# A nanobody against a Prevotellaceae conserved domain protein

The starting design is a 121-residue nanobody (VHH) that lays its CDR3 and part of its framework against helices near the C-terminus of the target, a conserved domain protein from Prevotellaceae.

Target sequence: MLQKEFEALTGKKVTAAEYAEIEKVYMAIDNMDKEEFCAAWNEQKFGYIVGELVKSVQGLTKWRDHWKKQMDEAEEKAEDAAFVLLNGANEHNDEDMKEAAIALVGMKTAVRIDVENGFKLSEAERDYLLENL

Starting design: QVQLQESGGGLVQPGGSLRLSCAASGFTFSNNEMYWVRQAPEKGLEWVSTIGPNGGDTYYKESVKGRFTVSRDNAKNTLYLQMNSLKPEDAAQYYCATFLSDSNRNVKAYRGQGTQVTVSS

Predicted complex (target, then binder):
Amino acid sequence: MLQKEFEALTGKKVTAAEYAEIEKVYMAIDNMDKEEFCAAWNEQKFGYIVGELVKSVQGLTKWRDHWKKQMDEAEEKAEDAAFVLLNGANEHNDEDMKEAAIALVGMKTAVRIDVENGFKLSEAERDYLLENL
Amino acid sequence: QVQLQESGGGLVQPGGSLRLSCAASGFTFSNNEMYWVRQAPEKGLEWVSTIGPNGGDTYYKESVKGRFTVSRDNAKNTLYLQMNSLKPEDAAQYYCATFLSDSNRNVKAYRGQGTQVTVSS
Repeated sequence: MLQKEFEALTGKKVTAAEYAEIEKVYMAIDNMDKEEFCAAWNEQKFGYIVGELVKSVQGLTKWRDHWKKQMDEAEEKAEDAAFVLLNGANEHNDEDMKEAAIALVGMKTAVRIDVENGFKLSEAERDYLLENL
Repeated sequence: QVQLQESGGGLVQPGGSLRLSCAASGFTFSNNEMYWVRQAPEKGLEWVSTIGPNGGDTYYKESVKGRFTVSRDNAKNTLYLQMNSLKPEDAAQYYCATFLSDSNRNVKAYRGQGTQVTVSS
């Protein structure tokens, strides 16, 4: 919403700095068009505006928390799969299983799993650790 | 506290032999892969040999294969490197090393002070 639109719909003049703050609130509210927002602003229904803002923020927070949980679960599954690959690589001296584990969880995590379980380090894993010796 | 102490280095003629030892303490030696690494003057660390926790599964850098033999005695917490048919290019500071995970699940590298191997006529 342009500042001139806000001023036209409300009948009020504001500074550019004042409107910048008002626009942040309008843009953060999910389901209120410019006519509804300006009407609520004119009627000094600031509790209603704050309520709609809080609902919109709570919706975004819930969505973010859901995807964070999904990502954490995927990371845990990836580490479990990497352990299976690294254990198999150790039992069968299999470089392809080792490379697959490194591709899945990265060198740092693969090395940590191998060290924690006493598994053989590949040449690449050994070289990675020797750079930090 | 983790400690690794190398010994058995010295001066030897080309074609000679040396046996290096590494005394280990402060960790469960028998659960960990052990390594020999070396450093020649003005060069980086070079991997030489690996031995698995149970004394099997030995691995060598190609240039030392057939000449060097890594072994361990888990009852004595001691790692060994038998070096035969020594060449001038084998002259270096030799270190035993291991990698351990700490309580924060970070992997740390440990080595001793090293022992010097000098090969000269």

Numbering runs sequentially along each chain and follows no antibody scheme. In the binder's CDR3, Phe99 rests on target Leu121 and Leu129, while Val107 meets target Val111, Arg112, Val115 and Leu129. Binder Arg105 lies against the similarly charged target Arg112 and forms a salt bridge with target Glu116. Binder Leu45, Ala109 and Arg111 gather around target Leu133. Elsewhere, binder Glu33 and Tyr59 touch target Lys120, and binder Trp47 lies against target Arg126.

Every structure and binding outcome here is computed, and none is measured. Each candidate is built from the best design so far and compared with it.

## CDR3 and the target's helices

Does Lys108Thr improve the binder's affinity for the target?

Prediction: No, the computed affinity is steady. Neither lysine nor threonine makes a lasting target contact from this CDR3 position, which may explain the tolerance. Nearby, binder Arg105 trades its salt bridge with target Glu116 for one with Glu79, and binder Val107 leaves target Val111. The starting design stays in place.

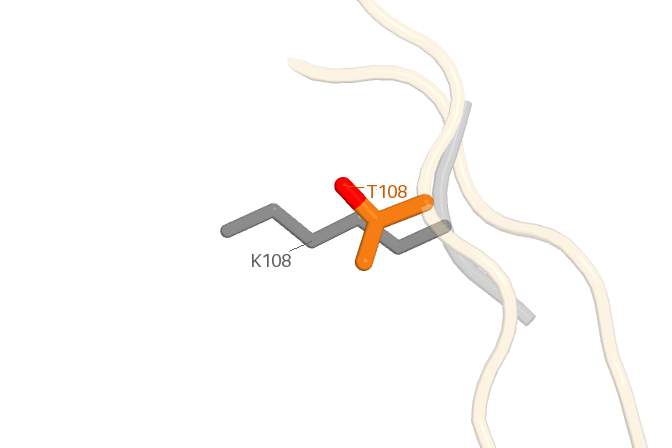
Lys108Thr, with the old side chain in gray and the new one in orange; target residues, blue in close-ups, are too distant to appear here. These views use one predicted model apiece and draw its polar contacts as dashes; the discussion ignores those that don't recur across predictions.

Is binding enhanced by Phe99Leu together with Arg105Gly?

Prediction: No, modelled binding is diminished. Binder Phe99 normally covers target Leu121 and Leu129, and binder Arg105 pairs with target Glu116. This candidate cannot be placed reliably on the target, so its new contacts are unknown. Leucine remains hydrophobic, whereas glycine gives up a whole charged side chain, but this pair alone cannot assign the blame. The candidate is dropped.

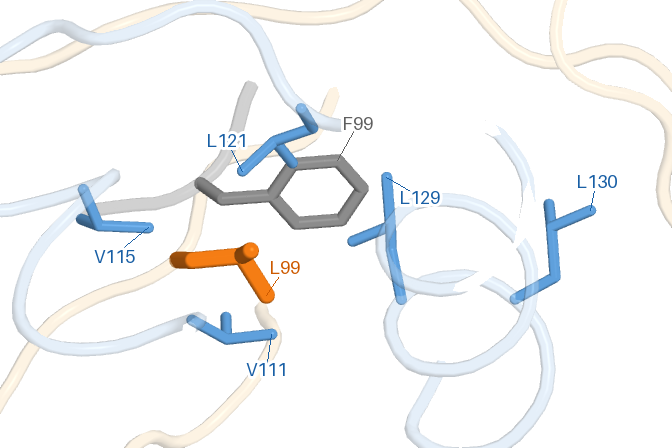
Phe99Leu beside target Val111, Val115, Leu121, Leu129 and Leu130.

Is Arg105Tyr alone likely to strengthen binding?

Prediction: No, it is expected to weaken it. Tyrosine could in principle stack against target Arg112, where the binder's arginine lies, but it cannot reproduce the salt bridge to target Glu116. The lost positive charge is a plausible cause, although there is no dependable structure to confirm it. The replacement is discarded.

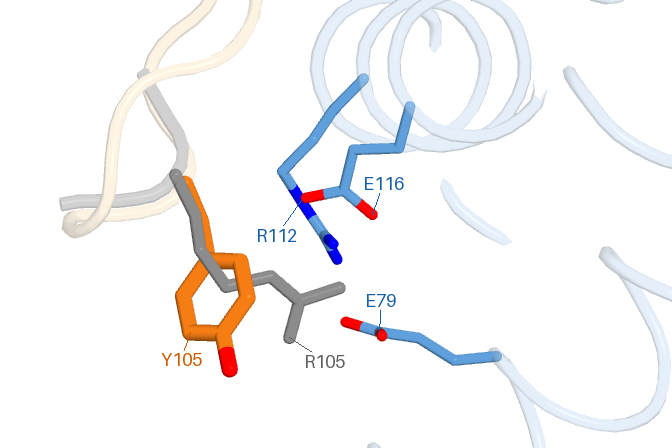
Arg105Tyr with target Glu79, Arg112 and Glu116.

What binding outcome is expected for Ser101Tyr plus Arg105Tyr, relative to the best design so far?

Prediction: Binding is likely impaired. Binder Ser101 only grazes target Arg112, Val115 and Glu116, and a tyrosine there would need much more room. The position of both new rings is uncertain. Since Arg105Tyr already does worse alone, the result shows only that Ser101Tyr fails to rescue it. Neither is kept.

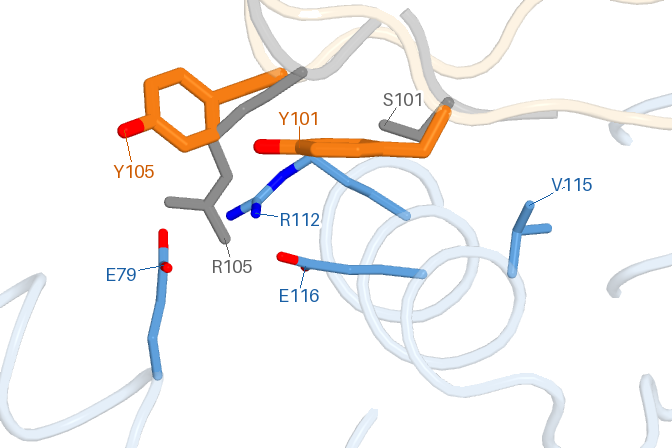
Ser101Tyr and Arg105Tyr near target Glu79, Arg112, Val115 and Glu116.

What is the effect of Phe99Leu with Asn106Lys on binding?

Prediction: Positive. Binder Leu99 retains phenylalanine's contacts with target Leu121 and Leu129 and adds Val115. Binder position 106 has no stable target contact before or after. Binder Tyr35 now reaches target Leu121 and Leu129, and binder Ala109 reaches target Asn132, while binder Val107 withdraws from target Val111, Val115 and Leu129.

A smaller, branched side chain may fit this hydrophobic patch better and leave room for Tyr35, though the two replacements are not tested separately. Their success also makes Arg105Gly the likelier culprit in its earlier pairing with Phe99Leu. Leu99 and Lys106 are both carried forward.

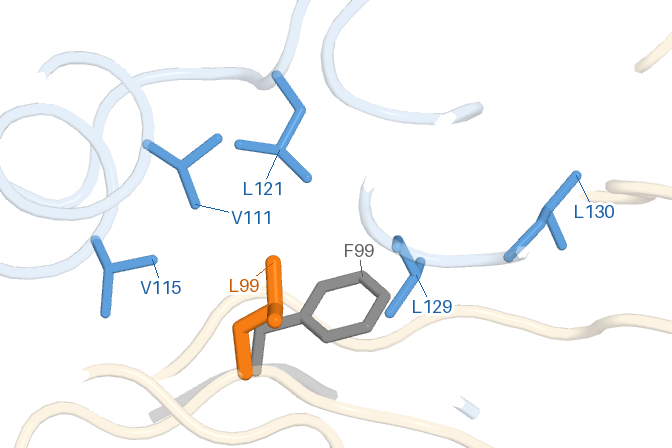
Phe99Leu among target Val111, Val115, Leu121, Leu129 and Leu130.

What do Arg105Pro and Ala109Asn do to the interaction?

Prediction: They loosen the modelled interaction greatly. Proline removes the charge of binder Arg105 and constrains the CDR3 backbone. Asparagine puts a larger, polar group where binder Ala109 fits against target Asn132 and Leu133. Either could be harmful, and no trustworthy bound arrangement emerges to distinguish them. Both are dropped.

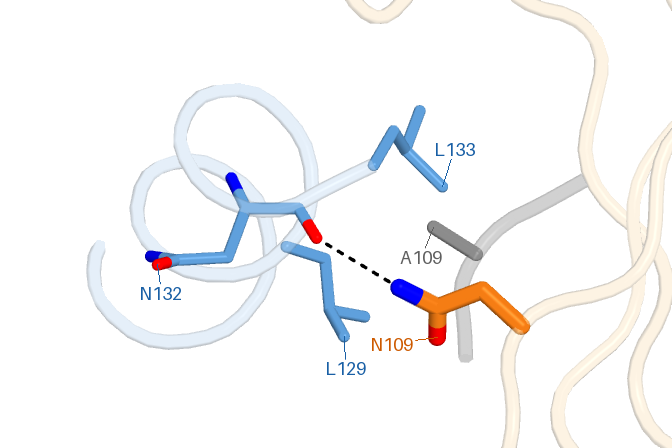
Ala109Asn beside target Leu129, Asn132 and Leu133.

Does Ser101Gly improve affinity for the target?

Prediction: No, the predicted affinity drops sharply. In the best design so far, binder Ser101 forms a hydrogen bond with target Glu116. Glycine has no hydroxyl to offer that carboxylate and also makes a loop more flexible. Both effects could contribute, but the candidate's placement is too uncertain to tell. Serine stays.

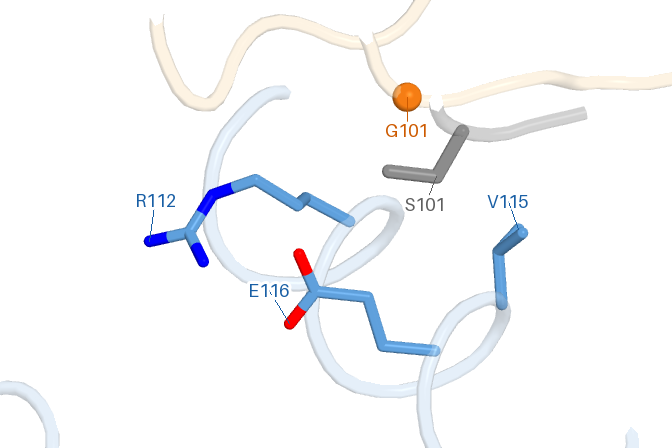
Ser101Gly with target Arg112, Val115 and Glu116.

## CDR2, CDR3 and the target's loop

Is binding enhanced by combining Gly52Gln and Lys108Thr?

Prediction: Yes, computed binding is enhanced. Binder Gly52 in CDR2 has no persistent target contact, whereas glutamine reaches far enough to brush target Asn90 and the loop residues Gly118, Phe119 and Lys120. Binder position 108 still makes no lasting contact. Because Lys108Thr alone is neutral in the starting design, Gln52 is the likelier source of the gain, although such light contacts explain it only partly. Both replacements join the best design so far.

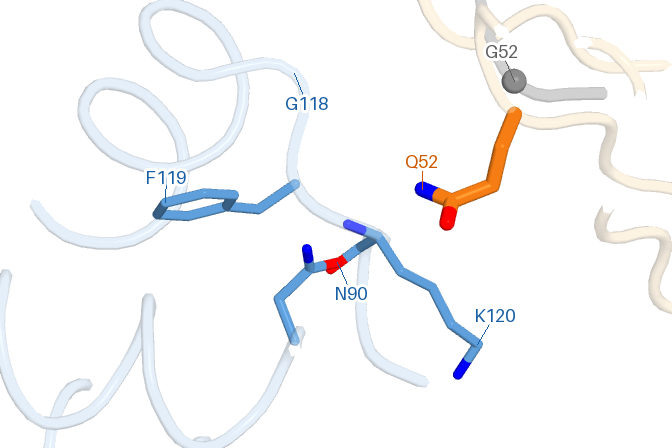
Gly52Gln near target Asn90, Gly118, Phe119 and Lys120.

Are Gly55Asp and Leu99Phe together likely to strengthen binding?

Prediction: No, they are expected to weaken it substantially. Binder Leu99 touches target Val115, Leu121 and Leu129, but the restored phenylalanine sits against Leu129, Leu130 and Leu133. Binder Tyr35 loses target Leu121 and Leu129, and binder Glu33 loses a hydrogen bond to the target's Leu121 backbone, although binder Val107 regains target Val115.

This fits the idea that a ring at position 99 keeps Tyr35 off the hydrophobic patch. Binder position 55 makes no stable contact as glycine or aspartate, but an indirect effect there cannot be excluded. Neither replacement is kept.

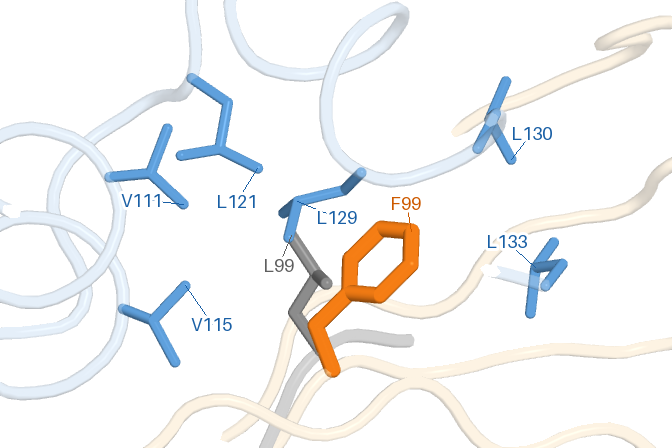
Leu99Phe with target Val111, Val115, Leu121, Leu129, Leu130 and Leu133.

How is Leu99Phe plus Arg105Gly expected to compare with the best design so far?

Prediction: Binding is likely to be severely impaired. The candidate alters the binder's fit against target Val115, Leu121 and Leu129, and it removes binder Arg105, which now pairs with target Glu79 while resting on Arg112. No reliable complex is obtained. Disturbing both a hydrophobic contact and a salt bridge could account for the loss, in unknown shares. The candidate is set aside.

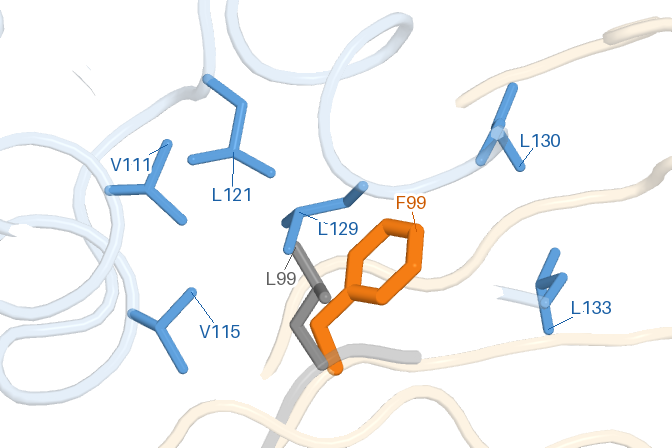
Leu99Phe and its target neighbours, including Val115, Leu121, Leu129 and Leu133.

## Around target Lys120 and Arg126

What is the effect of Tyr59Glu on binding?

Prediction: Neutral. Binder Tyr59 lies along target Lys120. Glutamate keeps that contact and adds salt bridges to target Lys120 and Arg126. The new attraction may be offset by the cost of stripping water from charged groups, or by the loss of the aromatic surface. Tyrosine stays.

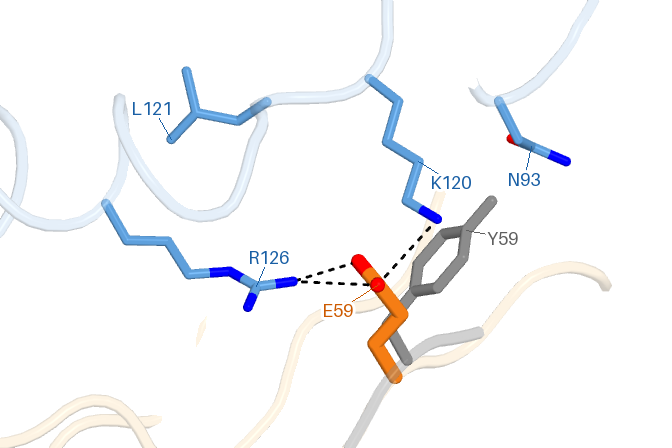
Tyr59Glu with target Asn93, Lys120, Leu121 and Arg126.

What do Thr50Asp and Ala97Met do to the interaction with the target?

Prediction: Nothing notable; the modelled interaction holds. Binder Thr50 has no regular partner on the target, while aspartate forms a salt bridge with target Arg126. Binder position 97 touches target Leu133 as either alanine or methionine.

Binder Trp47 gains target Leu121 and Leu129, and binder Asp57 gains target Lys120. In exchange, binder Glu33 loses its hydrogen bond to the target backbone, binder Tyr35 leaves target Leu129, and binder Val37 leaves target Leu130. The gains and losses may simply cancel. Neither replacement is carried forward.

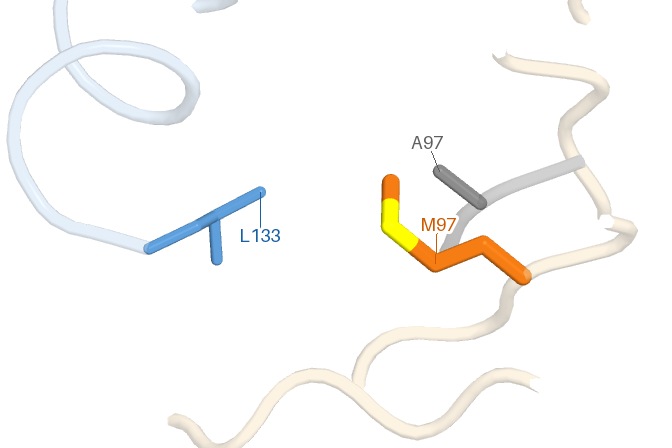
Ala97Met beside target Leu133.

Does Thr50Asp with Ser101Ala improve the binder's affinity?

Prediction: No, the computed affinity drops. Binder Asp50 again pairs with target Arg126. Alanine at binder position 101 loses serine's hydrogen bond and close fit to target Glu116, and only skims target Arg112, Val115 and Glu116. Target Leu121 also loses its contacts with binder Glu33 and Leu99.

The missing hydroxyl is the leading suspect, since Ser101Gly also does worse and Thr50Asp appears in a neutral candidate, but Ser101Ala is not tested alone. Both replacements are dropped.

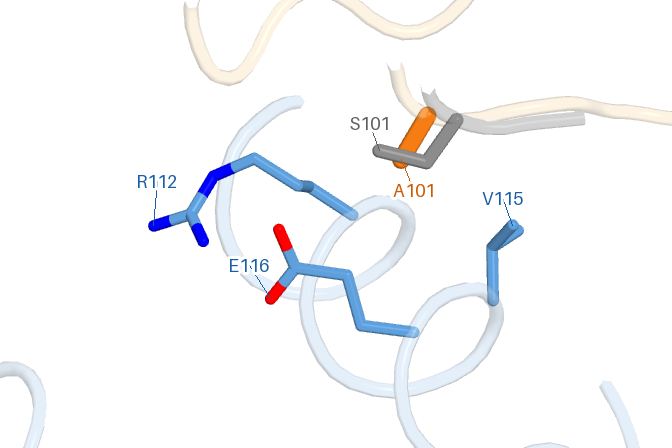
Ser101Ala near target Arg112, Val115 and Glu116.

## CDR1 and CDR3

Is binding to the target enhanced by Glu33Ala?

Prediction: Yes, modelled binding is enhanced. Binder Glu33 in CDR1 leans on target Lys120 and hydrogen-bonds to the backbone of target Leu121, while alanine makes no lasting contact. Binder Leu99 also loses target Leu121, but binder Gln52 gains a hydrogen bond to the backbone of target Gly118.

Shortening the side chain may let Gln52 settle against the loop, or it may avoid the cost of partly burying a charge. A residue that touches the target is not necessarily helping. Ala33 is carried forward.

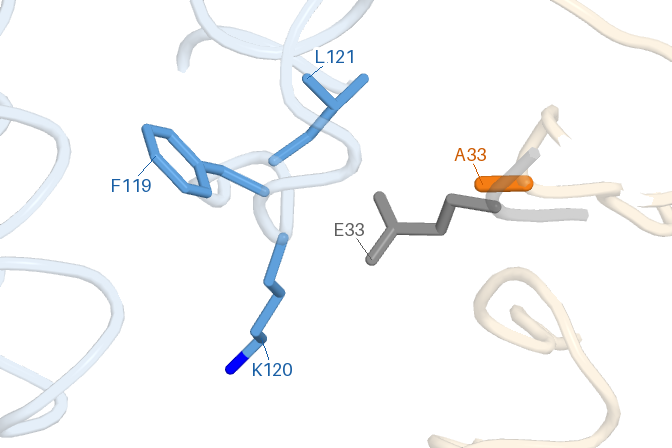
Glu33Ala with target Phe119, Lys120 and Leu121.

Is Arg105Gln together with Ala109Trp likely to strengthen binding?

Prediction: No, it is expected to weaken binding greatly. Glutamine is long and polar but cannot replace the salt bridge from binder Arg105 to target Glu79. Tryptophan may be too bulky for the place that binder Ala109 occupies against target Asn132 and Leu133. With no credible bound structure, both explanations remain inferences. Neither replacement is kept.

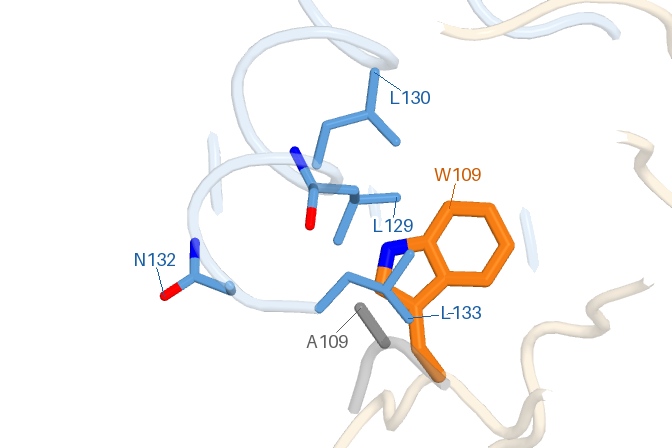
Ala109Trp near target Leu129, Leu130, Asn132 and Leu133.

## The whole interface

The best design overall carries Glu33Ala, Gly52Gln, Phe99Leu, Asn106Lys and Lys108Thr. It is predicted to bind far better than the starting design, and its interface is modelled with moderate confidence.

Final design: QVQLQESGGGLVQPGGSLRLSCAASGFTFSNNAMYWVRQAPEKGLEWVSTIQPNGGDTYYKESVKGRFTVSRDNAKNTLYLQMNSLKPEDAAQYYCATLLSDSNRKVTAYRGQGTQVTVSS

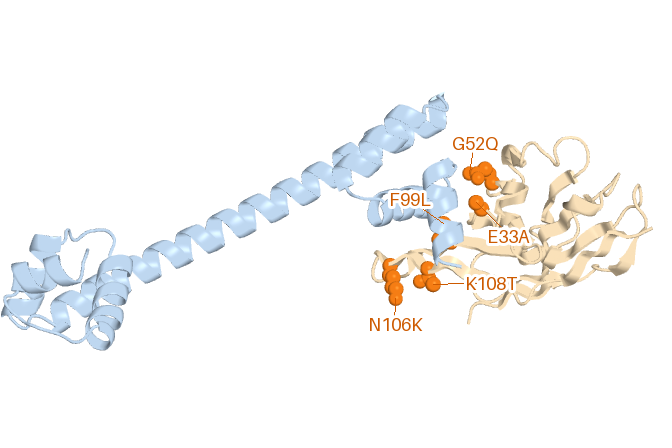
The final complex, with the target in pale blue, the binder in pale orange and the side chains that differ from the start as orange spheres.

On the target's hydrophobic face, the predictions favor leucine at binder position 99, against target Val115 and Leu129, alongside binder Tyr35 on target Leu121 and Leu129. Binder Val37, Leu45, Ala97, Ala109 and Arg111 surround target Leu133, so the framework supplies a real share of the interface.

On the polar side, they favor a small hydrogen-bond donor, binder Ser101, for target Glu116, and a long, positive side chain, binder Arg105, for target Glu79, despite the nearby target Arg112. At the target's loop, they favor a small alanine at binder position 33 and a glutamine at 52 that reaches the backbone of target Gly118. Binder Tyr59 and Trp47 rest on target Lys120 and Arg126 respectively, and candidates that add salt bridges to these target residues show no predicted gain.

The predictions argue against replacing binder Arg105 or Ser101, as every candidate that does so fares worse. They also discourage phenylalanine at binder position 99 and larger side chains at 109, though that evidence comes only from paired replacements.